Antibody recognition of a DUF424 domain-containing protein: a mutation-by-mutation study

The target is a DUF424 domain-containing protein from Caldisphaera, possibly shown here as a single domain of the full sequence.

Target sequence: MSYYINIINLETGEIMISMADKEIIGKKFEQRDGIVIDVDQNFYGSKLVDDEEALIYLKSADILILTGSKIVDMAIKEGIVNPDSVLEINGVKHVQVYKFAF

Starting antibody, VH and VL, each numbered sequentially along the chain shown: VH: EVQLLESGGGLVQPGGSLRLSCAASGFTFSSSAMSWVRQAPGKGLEWVSAISGSGDRTYYADSVKGRFTISRDNSKNTLYLQMNSLRDEDTAVYYCAKITSLYGAYVFSDWGQGTLVTVSS VL: DIQMTQSPSSLSASVGDRVTITCQASQDVGIALNWYQQRPGKAPKLLIFEATLLATGVPSRFSGSGSGTDFTFTISSLQPEDIATYYCQQYVTIPLTFGQGTKLEIK

Computed backbone of the complex, before any changes:
């Protein structure tokens, strides 16, 4: 069990899934410029999943919000996330993916 | 340096038509989604329409659907908005805006200075 | 459609004051929330994206917080050049929608 997960069914019909690496839940990561990644458990959830289950969720969501090097690197390896789209602060990776495309 | 310059605004009677243009430079136009956002005098911002980089996907606010058509000519680096069946409530400054993905977030990263459309009898 | 409601609609504050503006979404938008500044007579400018992240070149006195339906925009120490109208905007779904704006003036 390596990842926290929260699943939100939007009223407009989209499925939004947030996931965070277990080790960083509840922590904040800052740079001197005031950029903050806040790994808020209310947003990322209290349910834990393993790698196999996390991969299923990565492939099924309409909207993904991912925080942590383990979950983001998994998404990159599977071709779901472009490495060039990843924000990194103090070694912590963060990315969003939206199904609707411009 | 990204530059967006709108033109084609003016005074028109209700039921009339106008075509707005936005000349773009300083970025790869064909790779960027674009949008029209309007602002009625003394009022807030209202999203109007968006188009994908290739032009194969278009999106409209309900208030303009069926009356307005967004298009682009990537060979001329120009975005268009064809406005038909104009109404009093379409009176606004129309902004051309570039859509950018920042780490997956969609933002209106660059805006033109706007062109005024006045619909009045 | 997702309605974005800002509070207050207008406010006056003195240079140096801490200013807070709120934005409420009619449904959960996650962190898909941007803030724009529009100075009088000018086009809007992006300040904050993804609810909390400052756009390039934006001074650190600006900050954002929140997720879900309730979001806050803060100016920690108001400067004269911050006279503007501020807009929140969601991008979780089409149509893209803005708040009605908050006009900020100097006392």
């Amino acid at each position: 069990m390596s990842y926290y997960i929260n699943i939100i069914n939007l009223e407009t019909g989209e499925i939004m899934i947030s996931m965070a690496d277990k080790e960083i839940i509840g922590k904040k990561f800052e740079q001197r410029d005031g950029i903050v990644i806040d790994v808020d458990q209310n947003f990322y959830g209290s349910k834990l999943v393993d790698d196999e289950e996390a991969l299923i969720y990565l492939k099924s969501a309409d909207i993904l919000i991912l925080t942590g090097s383990k979950i983001v690197d998994m998404a990159i390896k599977e071709g779901i996330v472009n490495p060039d789209s990843v924000l990194e602060i103090n070694g912590v990776k963060h990315v969003q993916v939206y199904k609707f495309a411009f | 340096e990204v530059q967006l310059l709108e033109s084609g605004g003016g005074l028109v009677q209700p039921g009339g038509s106008l075509r707005l243009s936005c000349a773009a430079s300083g970025f790869t136009f064909s790779s960027s989604a674009m949008s029209w956002v309007r602002q009625a005098p003394g009022k807030g911002l209202e999203w109007v329409s968006a188009i994908s980089g290739s032009g194969d996907r278009t999106y409209y606010a309900d208030s303009v659907k069926g009356r307005f058509t967004i298009s682009r000519d990537n060979s001329k680096n120009t975005l268009y908005l064809q406005m038909n069946s104009l109404r009093d409530e379409d009176t606004a400054v129309y902004y051309c805006a570039k859509i950018t993905s920042l780490y997956g977030a969609y933002v209106f990263s660059d805006w033109g200075q706007g062109t005024l459309v006045t619909v009045s009898s | 459609d997702i309605q974005m409601t800002q509070s207050p609609s207008s406010l006056s504050a003195s240079v140096g004051d801490r200013v807070t503006i709120t934005c409420q979404a009619s449904q959960d938008v996650g962190i898909a929330l941007n803030w724009y500044q529009q100075r009088p007579g000018k086009a809007p400018k992006l300040l904050i994206f993804e609810a909390t992240l400052l756009a390039t070149g934006v001074p650190s006195r600006f900050s954002g917080s929140g997720s879900g339906t309730d979001f806050t925009f803060t100016i920690s120490s108001l400067q004269p050049e911050d006279i503007a109208t501020y807009y929140c905007q969601q991008y979780v779904t089409i149509p893209l929608t803005f708040g009605q704006g908050t006009k900020l003036e100097i006392k």

Every structure and every binding outcome below comes from computational prediction; none has been measured.

1. The mutation is alanine in place of VH Ile99, in CDR-H3, and the mutant is expected to be a weaker binder. The current lead stays as it was. Ile99 rests against target Phe102, whereas Ala99 makes no steady contact with the target. Nearby, VH Ala50 also loses Phe102, and the side-chain hydrogen bond of VH Tyr59 moves from the backbone of target Ala101 to that of Phe100. A likely reason is size: the short alanine side chain leaves the large Phe102 ring less well covered.

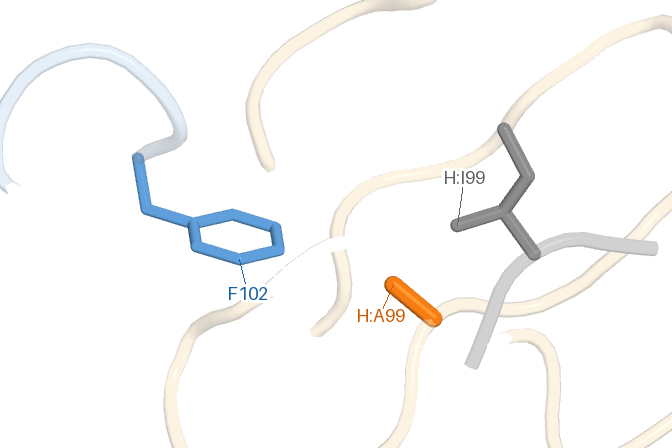
Alanine in place of VH Ile99, with target Phe102 in blue, the old side chain in gray and the new one in orange. In every panel, a dashed line is a polar contact in that particular model; only those that persist from model to model count as bonds in the text.

2. Isoleucine replaces VH Arg57 in CDR-H2. The mutant is predicted to bind about as well as the current lead, which is kept. Arg57 lies against target Ala101, and its side chain hydrogen-bonds to the backbone of Ala101 and Phe102. Ile57 cannot make those bonds and only grazes Ala101. In the same model, VL Thr52 gains a hydrogen bond to the backbone of target Val36, and VL Leu53 settles against Ile35. These gains may offset the loss, though the contacts alone do not settle it.

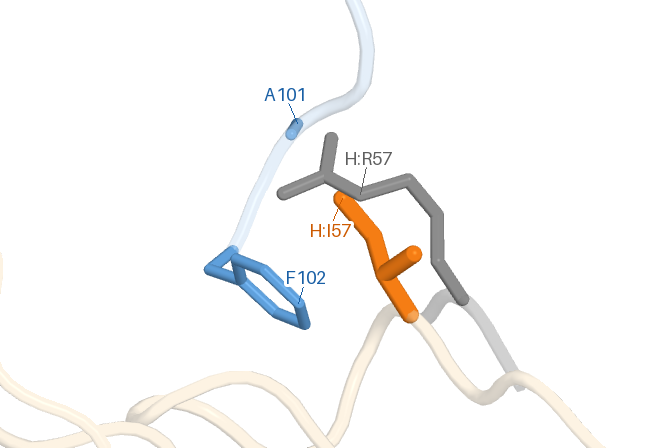
Isoleucine in place of VH Arg57, shown with target Ala101 and Phe102.

3. With valine in place of VH Tyr103, in CDR-H3, the modelled interface deteriorates, and the mutation is not carried forward. Tyr103 spreads over target Ser85, Val86 and Leu87, while its backbone hydrogen-bonds with the backbone of Gln96. Val103 keeps only the Leu87 contact. The smaller side chain probably covers too little of this strip of the target.

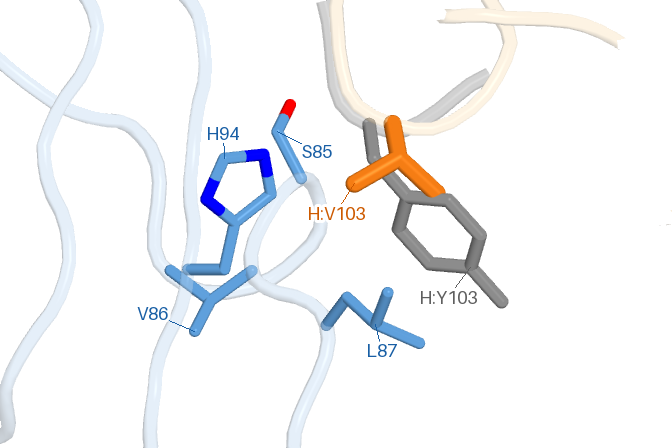
Valine in place of VH Tyr103, shown with target Ser85, Val86, Leu87 and His94.

4. Histidine takes the place of VL Val92, in CDR-L3. This mutant is expected to be a far weaker binder, so the current lead stands. Val92 sits lightly against target Leu10, Ile63, Tyr98 and Phe100. For the histidine version, the prediction no longer places the antibody on the target with any confidence, so there are no new contacts to interpret. One plausible reason is that a larger, more polar ring is poorly suited to these mostly apolar surroundings.

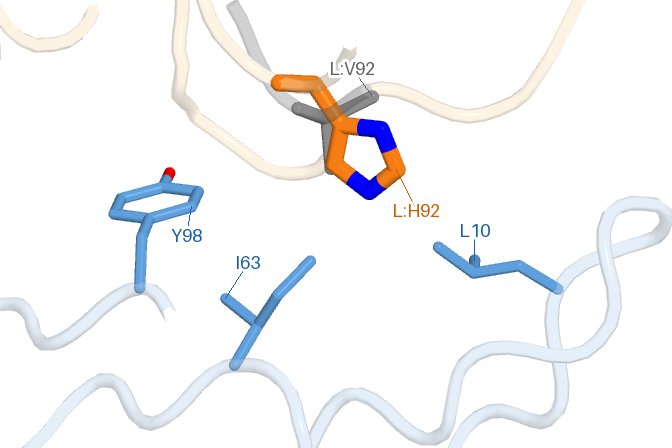
Histidine in place of VL Val92, shown with target Leu10, Ile63 and Tyr98.

5. Histidine in place of VH Ser52, in CDR-H2, leaves predicted binding about level with the current lead, which is retained. Both side chains rest against target Phe102. The model drops the hydrogen bond from the VH Arg57 side chain to the backbone of Phe102, with no clear cost. The position appears able to hold a larger, ring-shaped side chain while keeping its main contact.

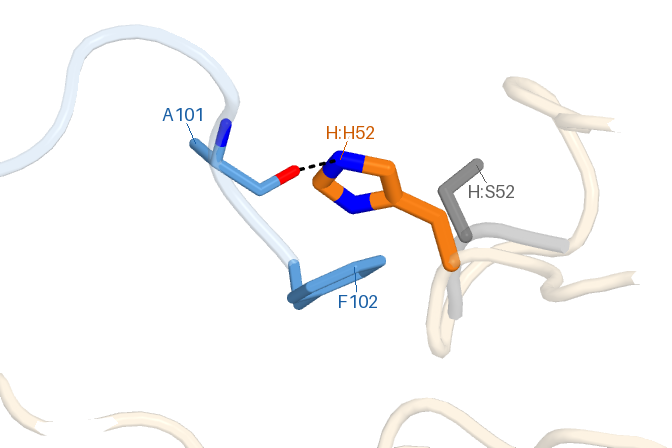
Histidine in place of VH Ser52, shown with target Ala101 and Phe102.

6. Proline replaces VL Ile94 in CDR-L3. The modelled interface improves, and the mutant becomes the current lead. Ile94 touches target Phe100 and Phe102; Pro94 keeps Phe100 but gives up Phe102. Its neighbors gain contacts, with VL Leu96 now against Phe100 and VL Thr93 against Thr12. Elsewhere, the side chains of VH Arg57 and VL Gln27 lose hydrogen bonds to the backbone of Phe102 and Glu11 respectively. Proline's rigidity may help hold the loop in a favorable shape, but the contacts do not prove this.

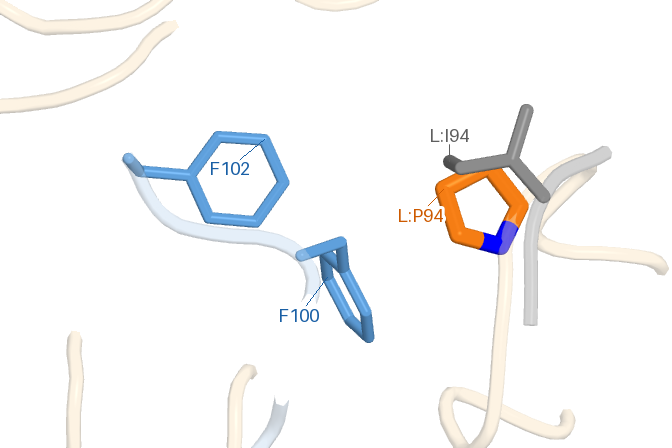
Proline in place of VL Ile94, shown with target Phe100 and Phe102.

7. Serine in place of VL Thr52, in CDR-L2, makes no real difference to predicted binding, and the current lead is unchanged. Threonine and serine alike make only slight contact with target Val36. The two differ by one methyl group, and at the edge of the contact area that group seems to matter little.

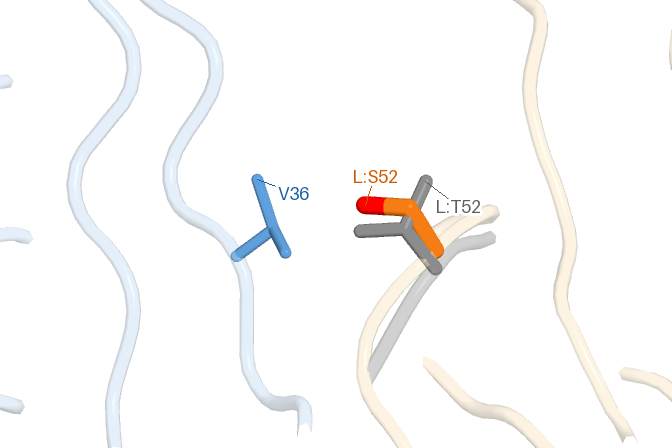
Serine in place of VL Thr52, shown with target Val36.

8. This mutant carries two mutations: histidine in place of VH Tyr59, in CDR-H2, and asparagine in place of VL Tyr91, in CDR-L3. It is expected to be a far weaker binder, and neither mutation is kept. Tyr59 lies on target Phe102 and hydrogen-bonds through its side chain to the backbone of Ala101; His59 only skims Phe102. Tyr91 hydrogen-bonds to Gln96 and lies against Tyr98; Asn91 has just a slight contact with Tyr98. Both changes remove aromatic surface of tyrosine's size, which may explain the drop, but the pair does not show which mutation does more harm.

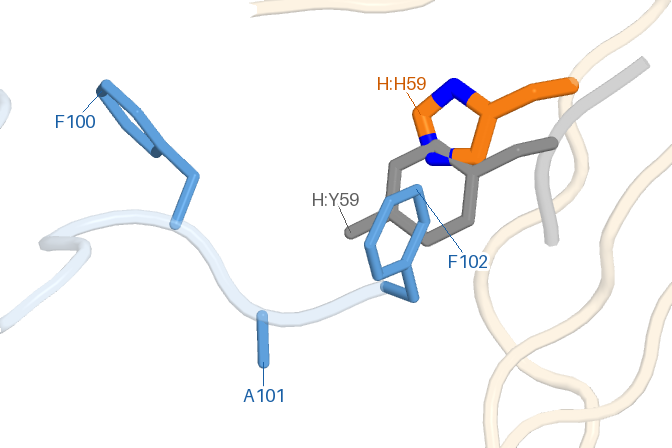
Histidine in place of VH Tyr59, from the mutant that also has asparagine at VL 91, shown with target Phe100, Ala101 and Phe102.

9. Valine replaces VH Ala105 in CDR-H3, and the mutant is predicted to bind less well than the current lead, which remains in place. The residue itself makes slight contact with target Gln96 before and after. The visible change is at VH Tyr103, which loses Ser85, Val86 and its backbone hydrogen bonding with Gln96. The bulkier valine may disturb the loop that positions Tyr103. New contacts made by VL Gln27, Thr52 and Leu54 do not make up for this in the prediction.

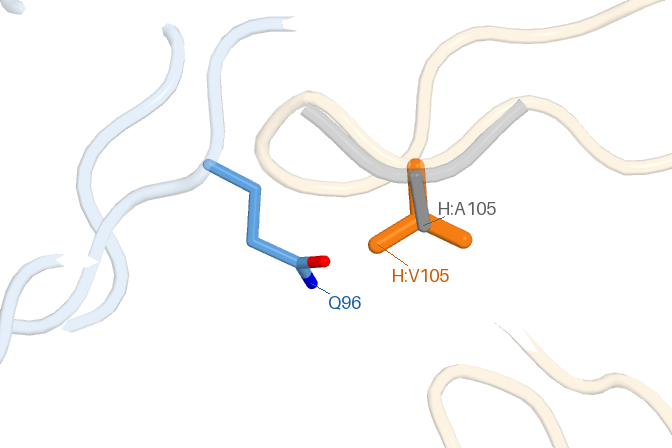
Valine in place of VH Ala105, shown with target Gln96.

10. With phenylalanine in place of VL Tyr91, in CDR-L3, the mutant is expected to be a weaker binder, and the current lead is kept. Tyr91 hydrogen-bonds to target Gln96 and lies against Tyr98. Phe91 instead contacts Phe102, and its backbone hydrogen-bonds to Tyr98. On the heavy chain, Ala50 and Ser52 lose Phe102, and Arg57 loses its packing against Ala101. The two side chains differ only by a hydroxyl, so losing that polar group is the likely starting point of the change.

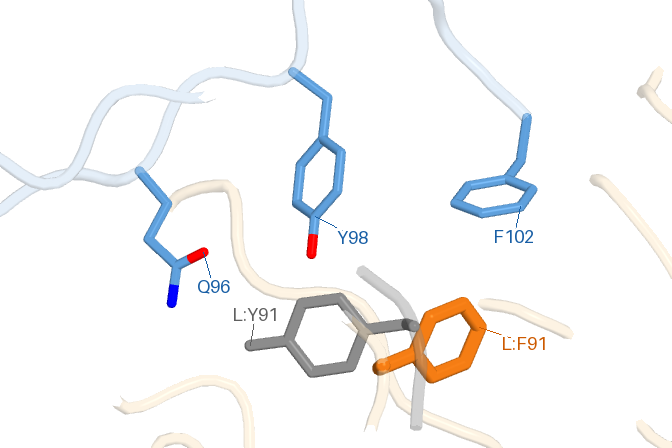
Phenylalanine in place of VL Tyr91, shown with target Gln96, Tyr98 and Phe102.

11. Two mutations in CDR-L1 are made together: tryptophan in place of VL Asp28 and lysine in place of VL Ile31. The modelled interface improves, and both are carried into the new current lead. Asp28 touches target Ile8 alone, while Trp28 covers Ile8, Leu10 and Phe43. Ile31 contacts Phe43 and Ile65; Lys31 keeps only Phe43. VL Gln27 also comes to rest against Thr12. Tryptophan's broad aromatic surface suits this apolar patch better than a small charged group, a plausible source of the gain, but the separate effect of each mutation is unknown.

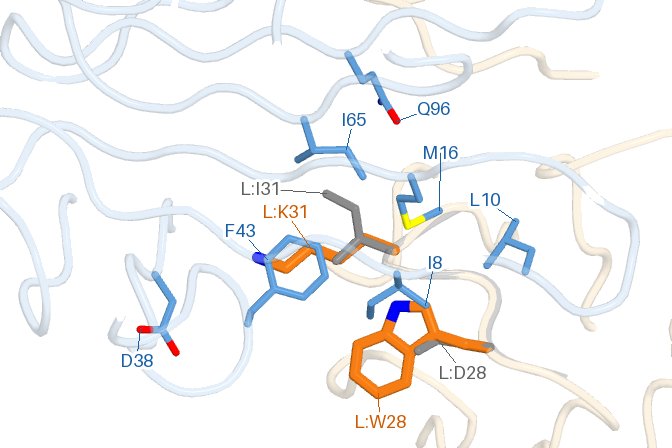
Tryptophan in place of VL Asp28 and lysine in place of VL Ile31, shown with target Ile8, Leu10, Met16, Asp38, Phe43, Ile65 and Gln96.

12. The next mutant combines glycine in place of VH Ala105, in CDR-H3, with leucine in place of VL Val92, in CDR-L3. It is predicted to be a weaker binder, and the current lead is unchanged. Leu92 makes fuller contact with target Leu10, Ile63 and Tyr98 than Val92 does, and Gly105 makes slight contact with Gln96 and Tyr98. However, VL Gln27 loses its packing and hydrogen bonds with Thr12. The added contact at Leu92 evidently does not translate into better predicted binding, and the contacts do not show which mutation is responsible.

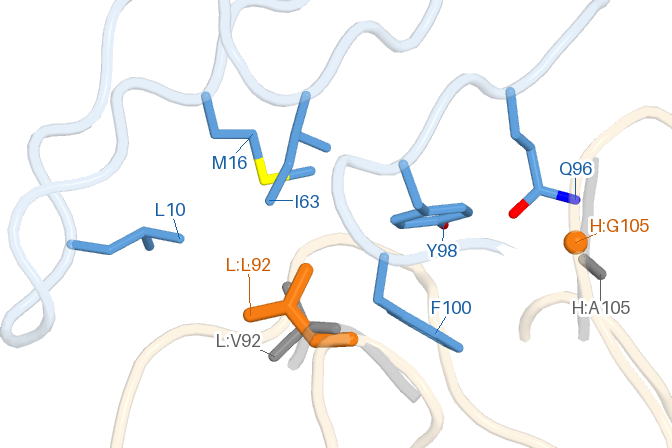
Leucine in place of VL Val92 and glycine in place of VH Ala105, shown with target Leu10, Met16, Ile63, Gln96, Tyr98 and Phe100.

13. Phenylalanine in place of VH Tyr103, in CDR-H3, gives a mutant expected to bind about as well as the current lead, which is retained. The new ring covers the same target residues, Ser85, Val86 and Leu87, although the backbone hydrogen bonding with Gln96 is no longer seen. It appears that the aromatic ring matters here more than tyrosine's hydroxyl.

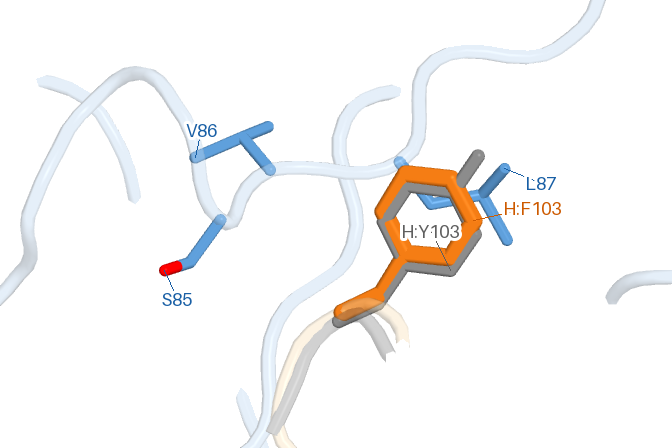
Phenylalanine in place of VH Tyr103, shown with target Ser85, Val86 and Leu87.

14. Leucine is placed at two neighboring CDR-L1 positions, replacing VL Gln27 and VL Trp28. The modelled interface deteriorates, and neither mutation is adopted. Gln27 contacts target Glu11 and Thr12 and hydrogen-bonds to Thr12, including its backbone; Leu27 retains only Glu11. Trp28 covers Ile8, Leu10 and Phe43, while Leu28 has slight contact with Ile8 and Leu10. The loss of polar groups at one position and aromatic surface at the other could both contribute, and their shares cannot be separated.

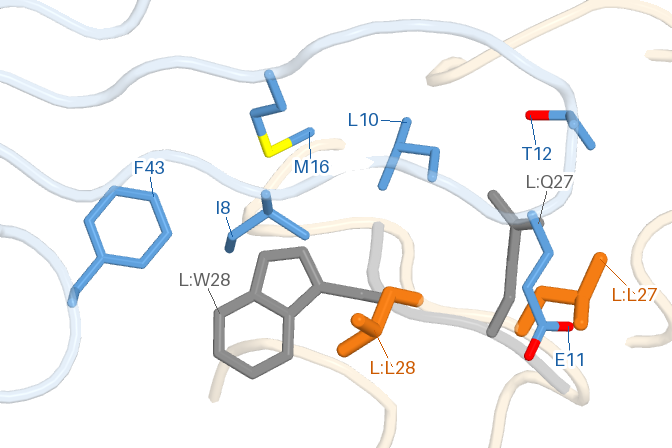
Leucine in place of VL Gln27 and of VL Trp28, shown with target Ile8, Leu10, Glu11, Thr12, Met16 and Phe43.

15. Serine in place of VL Thr52, in CDR-L2, is tried again, now in the current lead with Trp28, Lys31 and Pro94. Predicted binding is again essentially unchanged, and threonine stays. Thr52 has slight contact with target Gly34 and Val36, and Ser52 has no steady contact at all. So weak a contact probably contributes little in either background.

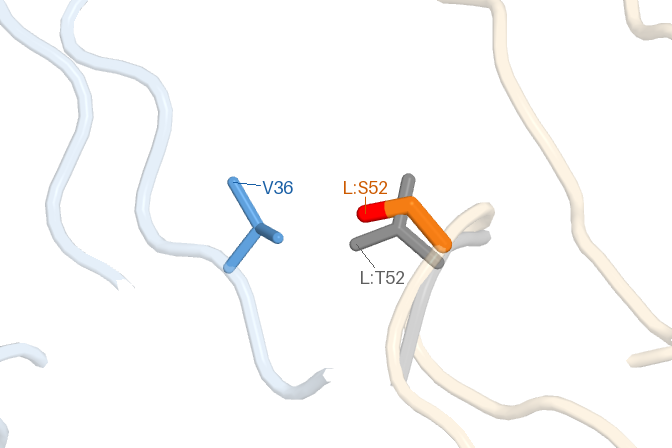
Serine in place of VL Thr52, in the background with Trp28, Lys31 and Pro94, shown with target Val36.

16. Isoleucine replaces VL Glu50 in CDR-L2. The mutant is expected to be a stronger binder and becomes the current lead. Glu50 hydrogen-bonds to target His94 and Gln96 and lies against both; Ile50 gives up those bonds and His94 but stays against Gln96. The side chain of VH Arg57 also regains its hydrogen bond to the backbone of Phe102. A possible reason is that an apolar side chain avoids the cost of burying glutamate's negative charge.

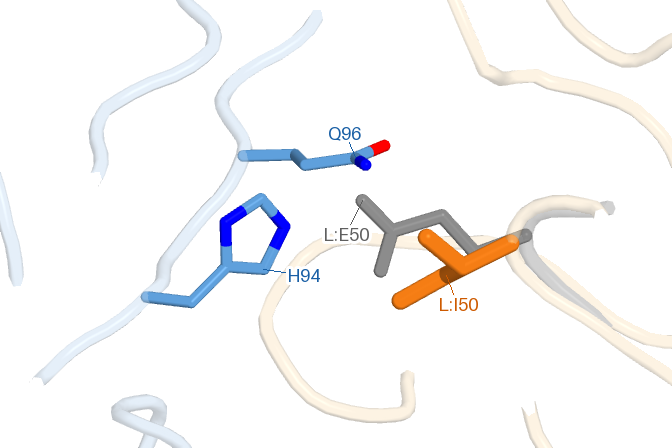
Isoleucine in place of VL Glu50, shown with target His94 and Gln96.

17. Tryptophan in place of VH Tyr103, in CDR-H3, is combined with alanine in place of VL Ile50, in CDR-L2. The mutant is predicted to be a far weaker binder, and the current lead stands. Trp103 keeps target Val86, Leu87 and the backbone hydrogen bonding with Gln96, and adds Ser85. Ala50, by contrast, barely reaches Gln96. Farther off, VH Arg57 loses its hydrogen bond to the backbone of Phe102, and VL Gln27 its packing against Thr12. The small alanine may leave a gap, but the large tryptophan may also fit badly; the pair cannot tell them apart.

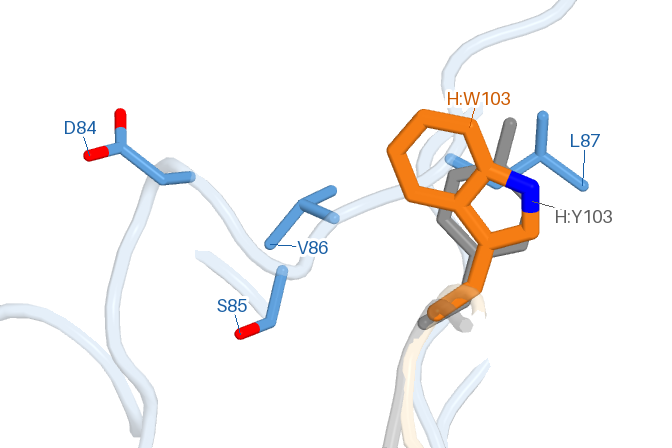
Tryptophan in place of VH Tyr103, from the mutant that also has alanine at VL 50, shown with target Asp84, Ser85, Val86 and Leu87.

18. With valine in place of VL Leu96, in CDR-L3, the mutant is expected to be a far weaker binder, and the mutation is rejected. Leu96 sits against target Phe100; Val96 loses it and makes only slight contact with Phe102. VH Ser52 loses Phe102, VH Arg57 loses its packing against Ala101, and VL Gln27 loses its packing against Thr12. Valine's shorter side chain probably cannot fill the space beside Phe100.

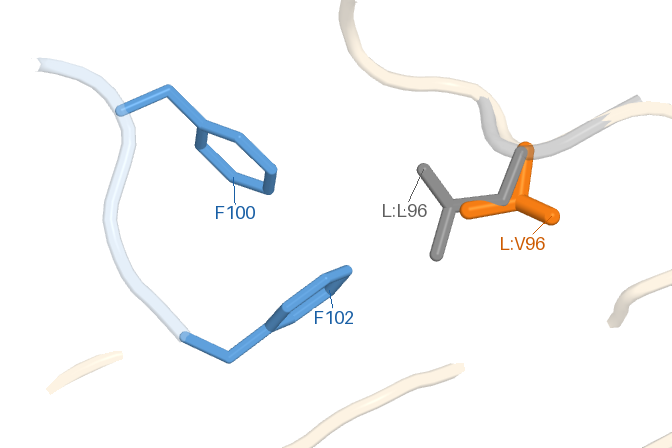
Valine in place of VL Leu96, shown with target Phe100 and Phe102.

The best design overall carries VL Trp28, Lys31, Ile50 and Pro94, with VH unchanged. It is predicted to bind far more strongly than the starting antibody.

Final antibody, VH and VL: VH: EVQLLESGGGLVQPGGSLRLSCAASGFTFSSSAMSWVRQAPGKGLEWVSAISGSGDRTYYADSVKGRFTISRDNSKNTLYLQMNSLRDEDTAVYYCAKITSLYGAYVFSDWGQGTLVTVSS VL: DIQMTQSPSSLSASVGDRVTITCQASQWVGKALNWYQQRPGKAPKLLIFIATLLATGVPSRFSGSGSGTDFTFTISSLQPEDIATYYCQQYVTPPLTFGQGTKLEIK

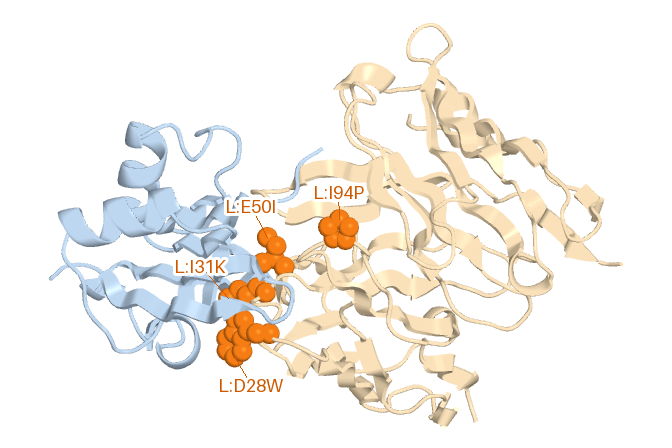
The whole final complex, with the target in pale blue, the antibody in pale orange and the side chains that differ from the start as orange spheres.

The predictions favor a binder that surrounds the target's Phe100 and Phe102 with well-fitted apolar side chains. VH Ile99 and VL Leu96 carry much of this contact, and trimming either one is predicted to hurt. VL Pro94 is favored beside Phe100. VH Ser52 and Arg57 look more tolerant: histidine and isoleucine, respectively, leave predicted binding about the same.

Along Ser85, Val86 and Leu87, VH position 103 wants an aromatic ring. Tyrosine and phenylalanine are about equal, valine is too small, and tryptophan remains unresolved because it was tested only alongside Ala50. VH Ala105 is best left alone: valine is unfavorable, and glycine was tested only alongside Leu92.

In the light chain, tyrosine is preferred to phenylalanine at position 91, and histidine should be avoided at position 92. Near Ile8, Leu10 and Phe43, the predictions favor Trp28 together with Lys31, next to a polar Gln27 that can reach Thr12, though the separate contributions are unknown. At position 50, isoleucine is favored over glutamate, even though glutamate makes more hydrogen bonds. Position 52 accepts threonine or serine. The broader caution is that more contacts or more hydrogen bonds do not by themselves mean better predicted binding; size, polarity and fit to the local surface must be weighed together.